Interviewer: How does a small protein grip a site made of helices, where exposed nonpolar side chains lie among charged and polar ones? The target is a methyl-accepting chemotaxis protein from Paenibacillus sonchi, possibly just one domain of it, and the binder has 67 residues.

Target sequence: MFQANSNEVAESVKSLGEKSKEISTIINFINEIAGQTNLLSLNASIEAARAGEAGRGFAVVASEVKKLTDQTAMSGKQISEVIKNIQLESEISVNNVFKGEEEVLLGIRSVTEAGKAFEQIELAMSGVTAGWKV

Starting binder: MIDLIKKIKKKIISIAKQLQEKDEKISDDDDDDDSKDYEKKIKSLYEELKELLKDLRKLNSKLKSYV

Backbone model:
């Protein structure tokens, strides 16, 4: 029973690890987008200046693209930190489950040793009773 | 979400390459044609940039739902 619960916890941690890897991949792509958007924003500003009034709307949209990309990168960083904390807490929980399992096993051993001691007392009492009646 | 991110990346690269394309003036006498070609280039890029902005808003909204 206890080992079946430990297996379920281990499977949950494995699933969390796989999801964490997927999120890390997304964050890597977001970082690439942020770098490429900086280049795009700079070049767009240059081209907007060359176009004069015709380029003014273009420059505004390019600036908004950069702003949203920076916000997206910040959100990705926040998500990465949340996942890191959840993964750490999950590892602590797995360790606590294993410590609990070890304590149960030690408790079972202690009960077994007490049971053996009780059997020795019963045998001794039976010997005394038999000798007494004799 | 990975498909949306890849789409956005491809659009950014495409727009950035078009912005960096060198204007070559091989025609000896026609500056007006170069100016109209440049304005047509900027208008086309403006429309592509608006579509990129729309995709980025969608991505940002999805990411904020996780925070």
């Amino acid at each position: 029973m206890f080992q079946a619960n430990s297996n379920e916890v281990a499977e949950s941690v494995k699933s969390l690890g796989e999801k964490s890897k997927e999120i890390s991949t997304i964050i890597n792509f977001i970082n690439e987008i942020a770098g490429q958007t900086n280049l795009l924003s700079l070049n767009a500003s240059i081209e907007a200046a060359r176009a004069g009034e015709a380029g003014r709307g273009f420059a505004v949209v390019a600036s908004e693209v950069k702003k949203l990309t920076d916000q997206t990168a910040m959100s990705g960083k926040q998500i990465s930190e949340v996942i890191k904390n959840i993964q750490l807490e999950s590892e602590i929980s797995v360790n606590n489950v294993f410590k609990g399992e070890e304590e149960v096993l030690l408790g079972i051993r202690s009960v077994t040793e007490a049971g053996k001691a009780f059997e020795q007392i019963e045998l001794a009492m039976s010997g005394v009773t038999a000798g007494w009646k004799v | 979400m990975i498909d949306l991110i890849k789409k956005i990346k491809k659009k950014i690269i495409s727009i950035a390459k078009q912005l960096q394309e060198k204007d070559e003036k091989i025609s000896d006498d026609d500056d007006d044609d170069d100016s109209k070609d440049y304005e047509k280039k900027i208008k086309s890029l403006y429309e592509e940039l608006k579509e990129l902005l729309k995709d980025l808003r969608k991505l940002n909204s999805k990411l904020k739902s996780y925070v």

Designer: It has to cover the greasy surface without stranding polar groups away from water. This binder lays two helices along the site. Every structure and binding outcome here is predicted, not measured.

Interviewer: Each step makes replacements in the binder, starting from the best design so far. Does V67S show enhanced affinity?

Designer: No, predicted affinity is diminished. V67, at the binder's tail, rests against target Q78 and I79. Serine is smaller and polar, and the variant has no reliable docked arrangement, which suggests that this nonpolar contact matters.

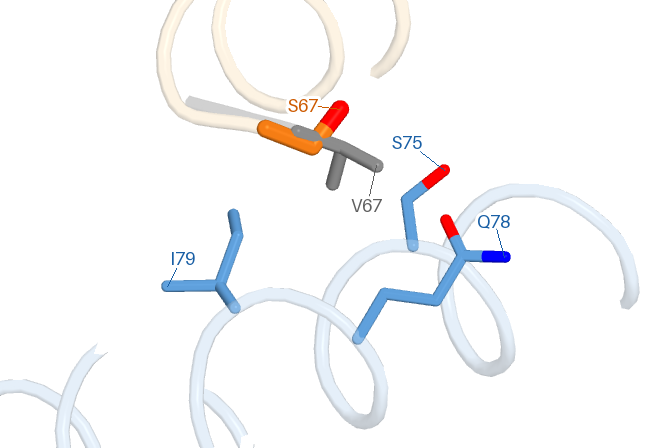
V67S beside target Q78 and I79, with the old side chain gray, the new one orange and target residues blue. Dashes in these pictures mark polar contacts in a single prediction; the text goes by what most predictions agree on, which may be fewer bonds.

Interviewer: Assess whether I12V/R57K/Y66I damages binding.

Designer: It doesn't; predicted binding is stable. In the first helix, valine keeps target Q36 and L40 but loses I33, which binder K9 picks up. In the second, K57 still lies against target L68 and I66 against I79. With no gain, the starting design stays.

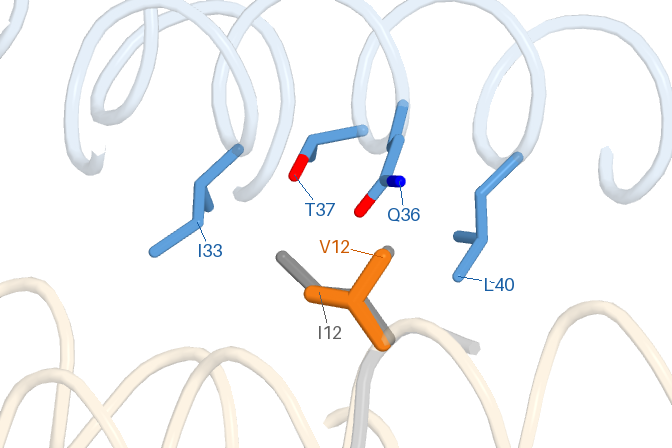
I12V near target I33, Q36 and L40.

Interviewer: Suppose we introduce L56H/R57L/L59A/N60Q. What happens to binding?

Designer: Predicted binding decreases, and the model cannot place the binder with confidence. In this stretch of the second helix, N60 hydrogen-bonds to target T72, R57 lies on L68, and the leucines only graze the target. Glutamine may be too long for that bond, but any of the four could be responsible.

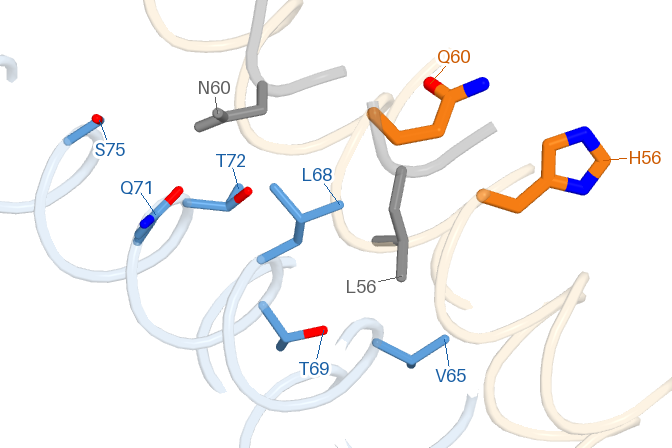
L56H and N60Q overlaid on the earlier pose, near target V65, L68 and T72.

Interviewer: Does L19I/Y38R/K64E bind less well than the best design so far?

Designer: No, about as well in the prediction, so it isn't kept. I19 retains target N43, A44 and E47 but loses F58. R38 touches only target A51, giving up the tyrosine's hydrogen bonds to E47, and position 64 still just brushes target S75. The contacts don't explain why these losses cost so little.

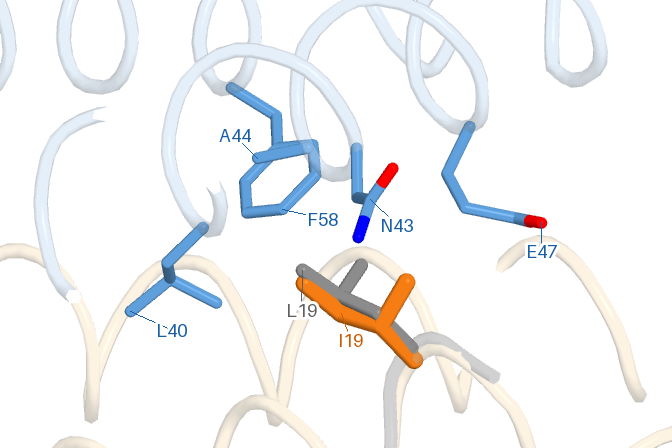
L19I among target N43, A44, E47 and F58.

Interviewer: Does I12T/L52F/L53Y/Y66W show enhanced affinity?

Designer: No, computed affinity is comparable. Threonine keeps only target Q36, losing the nonpolar I33 and L40. Meanwhile F52 makes fuller contact with target V65, Y53 keeps the leucine's partners, and W66 reaches target I23 as well as I79. Gains and losses may cancel, and we keep the starting design.

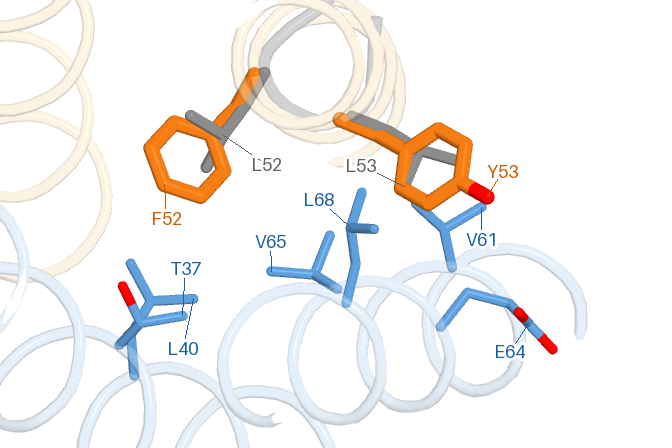
L53Y and L52F near target E64, V65 and L68.

Interviewer: Assess whether A16S/Y38W/L52E damages binding.

Designer: It does; predicted binding suffers, with no trustworthy complex. A16 and L52 sit at the fringes of target L40 and V65, so two polar groups arrive beside nonpolar surface. Tryptophan also changes the ring that meets target E47, R50 and A51. Either could hurt.

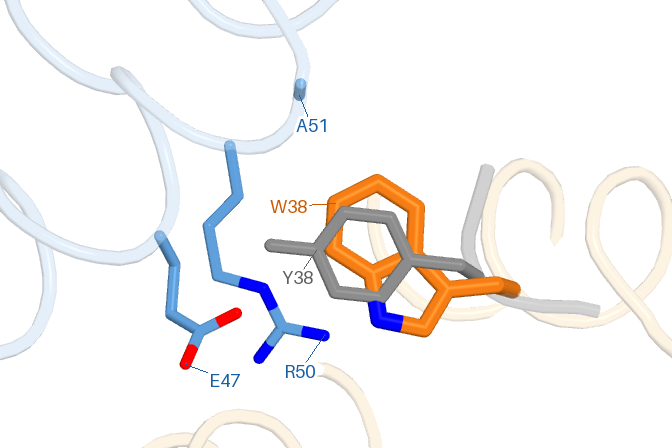
Y38W overlaid on the earlier pose, beside target E47, R50 and A51.

Interviewer: What happens with I5F/L19N/Q20N?

Designer: Binding is expected to decrease, and the docking becomes uncertain. I5 lies against target I26 and F29, where a rigid ring might not fit. Asparagine at 19 removes a greasy contact with target A44 and F58, while Q20 only skims target N43. I can't separate their effects.

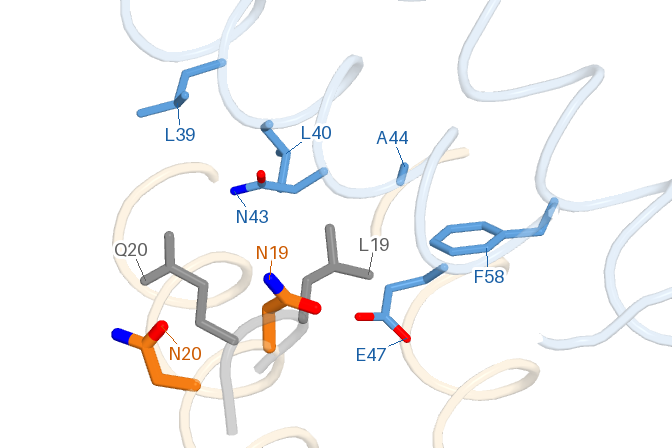
L19N and Q20N near target N43, A44, E47 and F58.

Interviewer: Does L19Y/Y38W/V67L bind less well?

Designer: Yes, less well by prediction, without a dependable pose. All three enlarge side chains already touching the target, at F58, E47 and I79 respectively, so crowding is plausible. Y38W has now appeared in two weaker variants, but never alone.

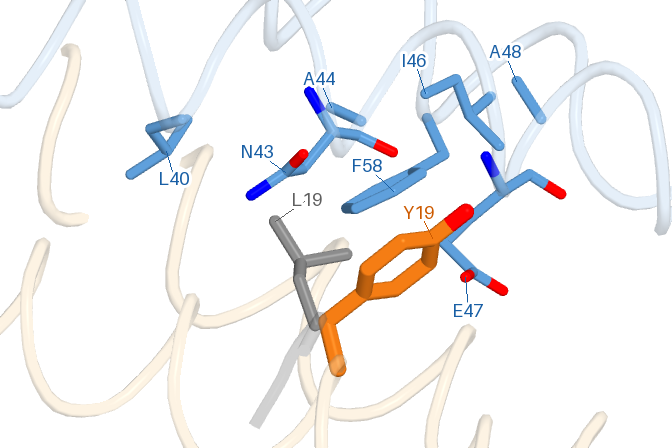
L19Y overlaid on the earlier pose, among target N43, A44, E47 and F58.

Interviewer: Does I12V alone enhance affinity?

Designer: No, modelled affinity is comparable, and it isn't adopted. One carbon smaller, valine keeps target Q36 but loses I33 and L40. Binder K9 again moves onto I33, perhaps compensating with the nonpolar stem of its side chain.

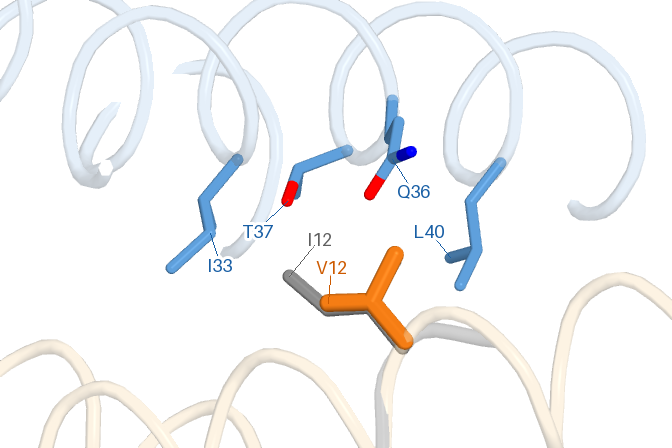
I12V beside target I33, Q36, T37 and L40.

Interviewer: Assess whether D23Y damages binding.

Designer: It does; computed binding suffers. D23, in the first helix, forms a salt bridge with target R50. Tyrosine removes the charge and adds a large ring, and no convincing complex emerges. This polar patch probably prefers a smaller partner.

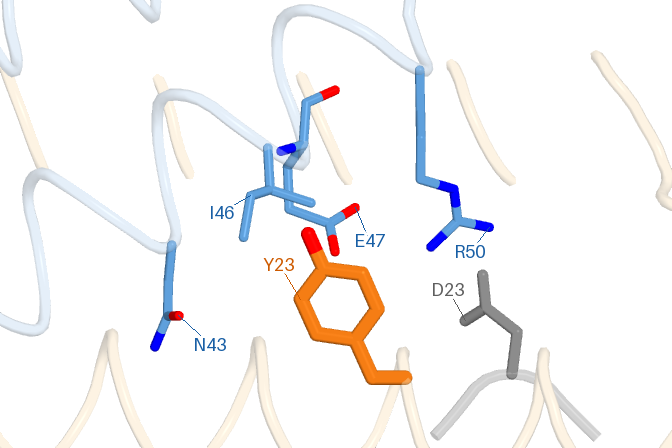
D23Y overlaid on the earlier pose, near target E47 and R50.

Interviewer: And if we introduce I5L/K9R/I12V?

Designer: Predicted binding increases greatly, making this the best design so far. Position 5 shifts from target I26 and F29 to F29, I30 and I33. R9 trades the lysine's salt bridge with target E32 for contact with F29 and I33, and V12 meets target Q36, T37 and L40. Binder I8 leaves I33, while distant N60 gains hydrogen bonds to the target backbone at L68 and T72.

I12V alone made no real difference, so the gain probably needs one or both of the others. Leucine branches farther from the backbone than isoleucine, and arginine offers a long stem and a flat tip, which may together cover this nonpolar patch better.

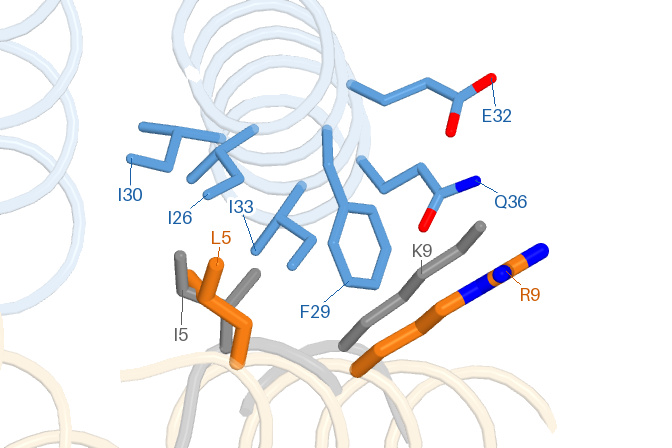
I5L and K9R beside target F29, I30, E32 and I33.

Interviewer: Does L19N/E47I/L53V/K58E bind less well than that design?

Designer: No, just as well in the model, so it isn't carried forward. N19 loses target A44 and F58, and V53 loses V65. Binder positions 47 and 58 make no lasting contact before or after. Salt bridges from binder R9 to target E32 and binder R57 to target E64 may offset the losses.

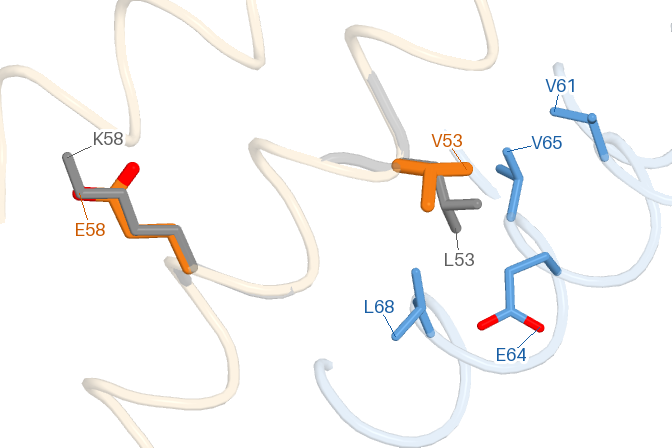
L53V and K58E, with target V61, E64, V65 and L68.

Interviewer: Does L53V by itself enhance affinity?

Designer: Yes, predicted affinity is enhanced, and this becomes the best design so far. Valine keeps target E64 and L68, though both it and binder L49 lose V65. Binder R57 gains the salt bridge to E64, and N60 a hydrogen bond to target Q71. The shorter side chain may let these polar partners approach. It also suggests that the previous step's other replacements, together, cancelled a benefit.

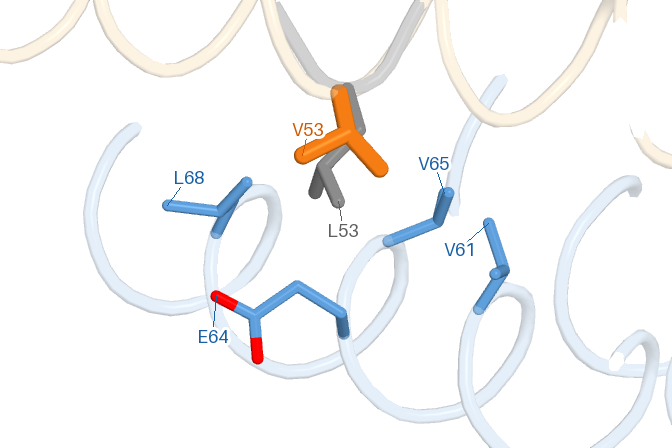
L53V beside target E64, V65 and L68.

Interviewer: Assess whether I15L/L19M/Y38F/L63F damages binding.

Designer: It does; predicted binding suffers badly, leaving no credible pose. I15 and L19 cover target L40, and L63 nestles among target I30, T72, S75 and I79. The new residues are nonpolar too, so shape may be the trouble. Y38F also removes the hydroxyl that bonds to target E47, although an earlier variant tolerated losing that bond.

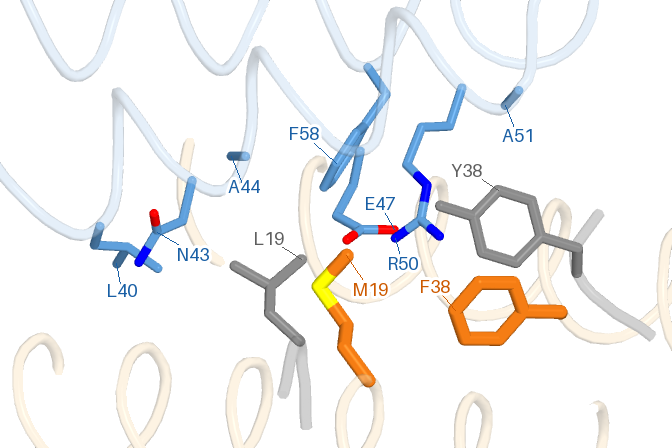
L19M and Y38F overlaid on the earlier pose, near target L40, E47, A51 and F58.

Interviewer: What happens with K6H/I15V/L56K?

Designer: Modelled binding decreases sharply, and the binder's placement is unclear. K6 lies on target F29, I15 on L40, and L56 now on V65 and L68. Two contacts get shorter side chains, and the third gets a charge against nonpolar surface. I suspect the charge, but nothing isolates it.

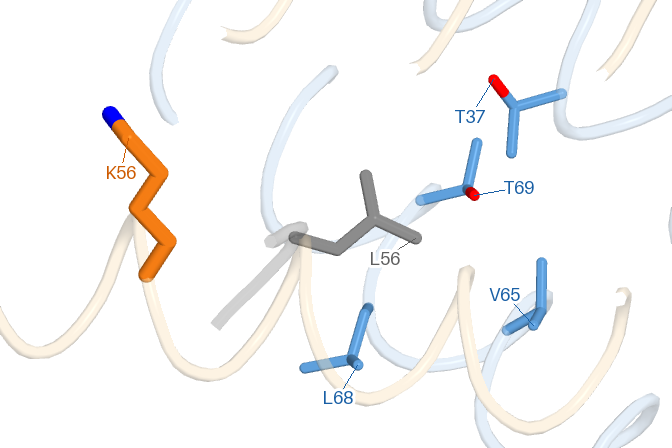
L56K overlaid on the earlier pose, beside target V65 and L68.

Interviewer: Does Y38L/L45G/R57K bind less well?

Designer: Yes, far less well by prediction, with no firm docking. Leucine cannot make Y38's hydrogen bond to target E47. Glycine removes L45's contact with target F58 and tends to destabilize helices. Lysine keeps the charge and was tolerated earlier, though that was before R57 paired with target E64.

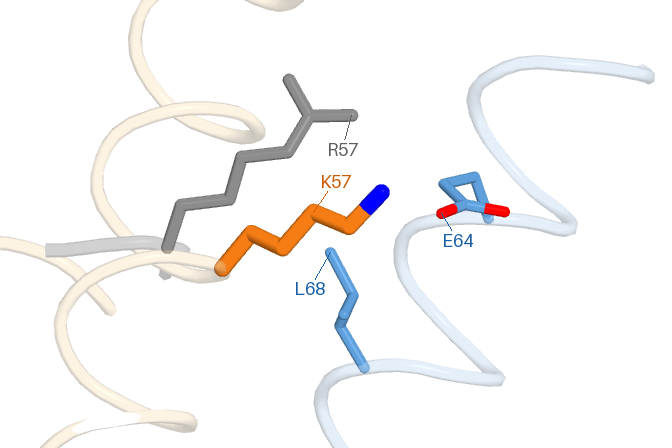
R57K near target E64 and L68.

Interviewer: Does L5Q/R9K/E39L/R57M show enhanced affinity?

Designer: No, computed affinity is greatly diminished, and the complex is unresolved. Glutamine puts a polar amide against target F29, I30 and I33, and lysine undoes the arginine beside it. Methionine cannot form the salt bridge to target E64. Binder E39 had no stable contact to lose, so the other three are likelier causes.

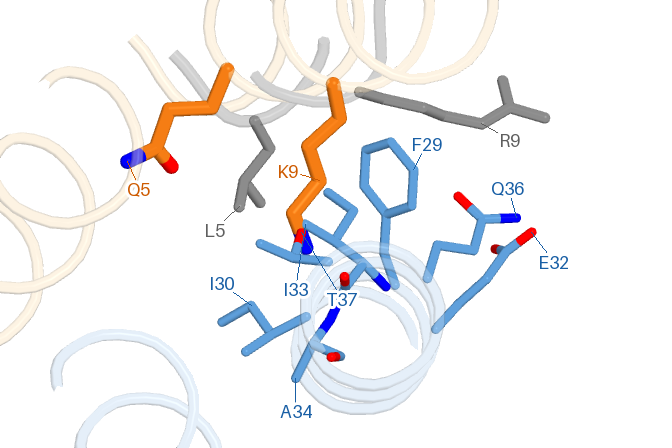
L5Q and R9K overlaid on the earlier pose, near target F29, I30 and I33.

Interviewer: Assess whether L49M/K50N/L52Q/L56V damages binding.

Designer: It does; predicted binding suffers heavily, and no pose is well supported. L49 covers target F58, V61 and A62, K50 touches V61, L52 skirts L40 and V65, and L56 meets V65 and L68. Reshaping or shortening these side chains while adding amides probably disrupts the second helix's nonpolar face.

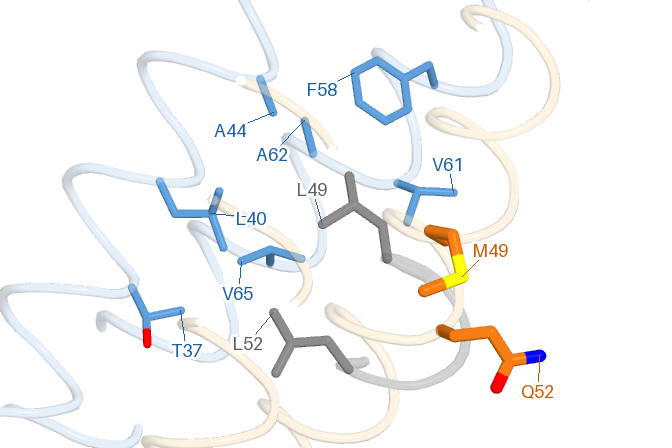
L49M and L52Q overlaid on the earlier pose, near target L40, F58, V61 and V65.

Interviewer: What happens if we introduce K22N/D23S/S27D/Y46E?

Designer: Predicted binding increases, and all four are kept. In the preceding best design, binder positions 22, 23 and 27 have no persistent target contact; D23's original salt bridge has lapsed. Now S23 hydrogen-bonds to target E47 and R50, D27 forms a salt bridge with R50, and N22 grazes E47. E46 keeps target G57 and F58 but loses V61. The new polar network plausibly explains the gain, though no replacement is tested alone.

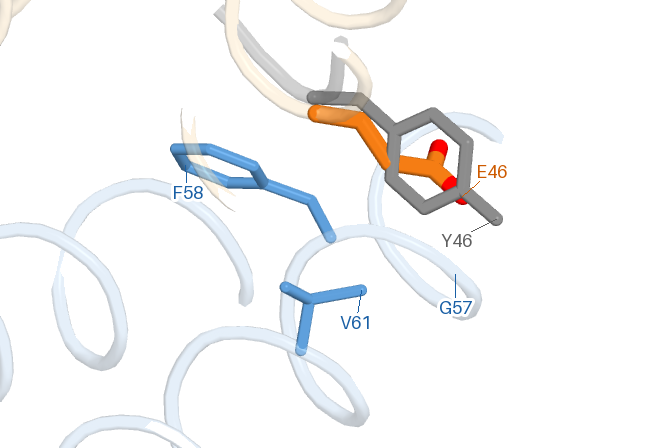
Y46E beside target G57, F58 and V61.

Interviewer: Which design comes out best overall?

Designer: That one, carrying I5L/K9R/I12V/K22N/D23S/S27D/Y46E/L53V. It is predicted to bind far better than the start, with a confidently modelled interface.

Final binder: MIDLLKKIRKKVISIAKQLQENSEKIDDDDDDDDSKDYEKKIKSLEEELKELVKDLRKLNSKLKSYV

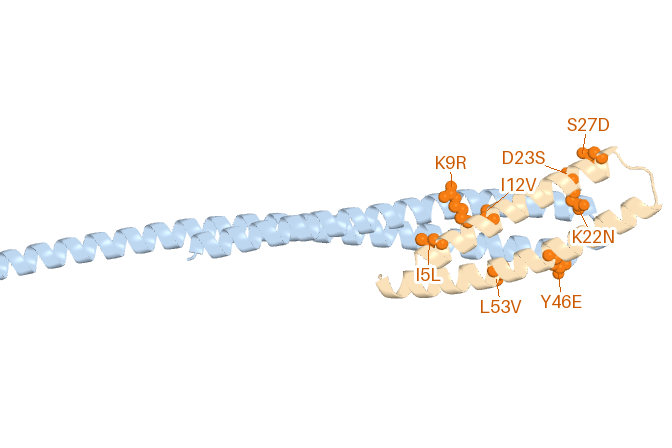
The whole final complex, with the target pale blue, the binder pale orange and side chains that differ from the start as orange spheres.

Interviewer: So what does this target want from a binder?

Designer: The predictions favor a long, closely fitted nonpolar face. On the binder's first helix, L5 and R9 cover target F29 and I33, while V12 and I15 cover L40. Binder L19, I42, L45 and L49 surround target F58. Farther along, compact V53 and L56 meet target L68, and L63, Y66 and V67 gather around I79.

They also favor matched polar partners along that face: binder R9 with target E32, S23 and Y38 with E47, S23 and D27 with R50, R57 with E64, and N60 with Q71 and T72.

They disfavor serine at binder position 67 and tyrosine at 23. More tentatively, since those replacements came in groups, avoid polar or charged residues at 5 and 56, glycine at 45, and extra bulk at 19, 38 and 63.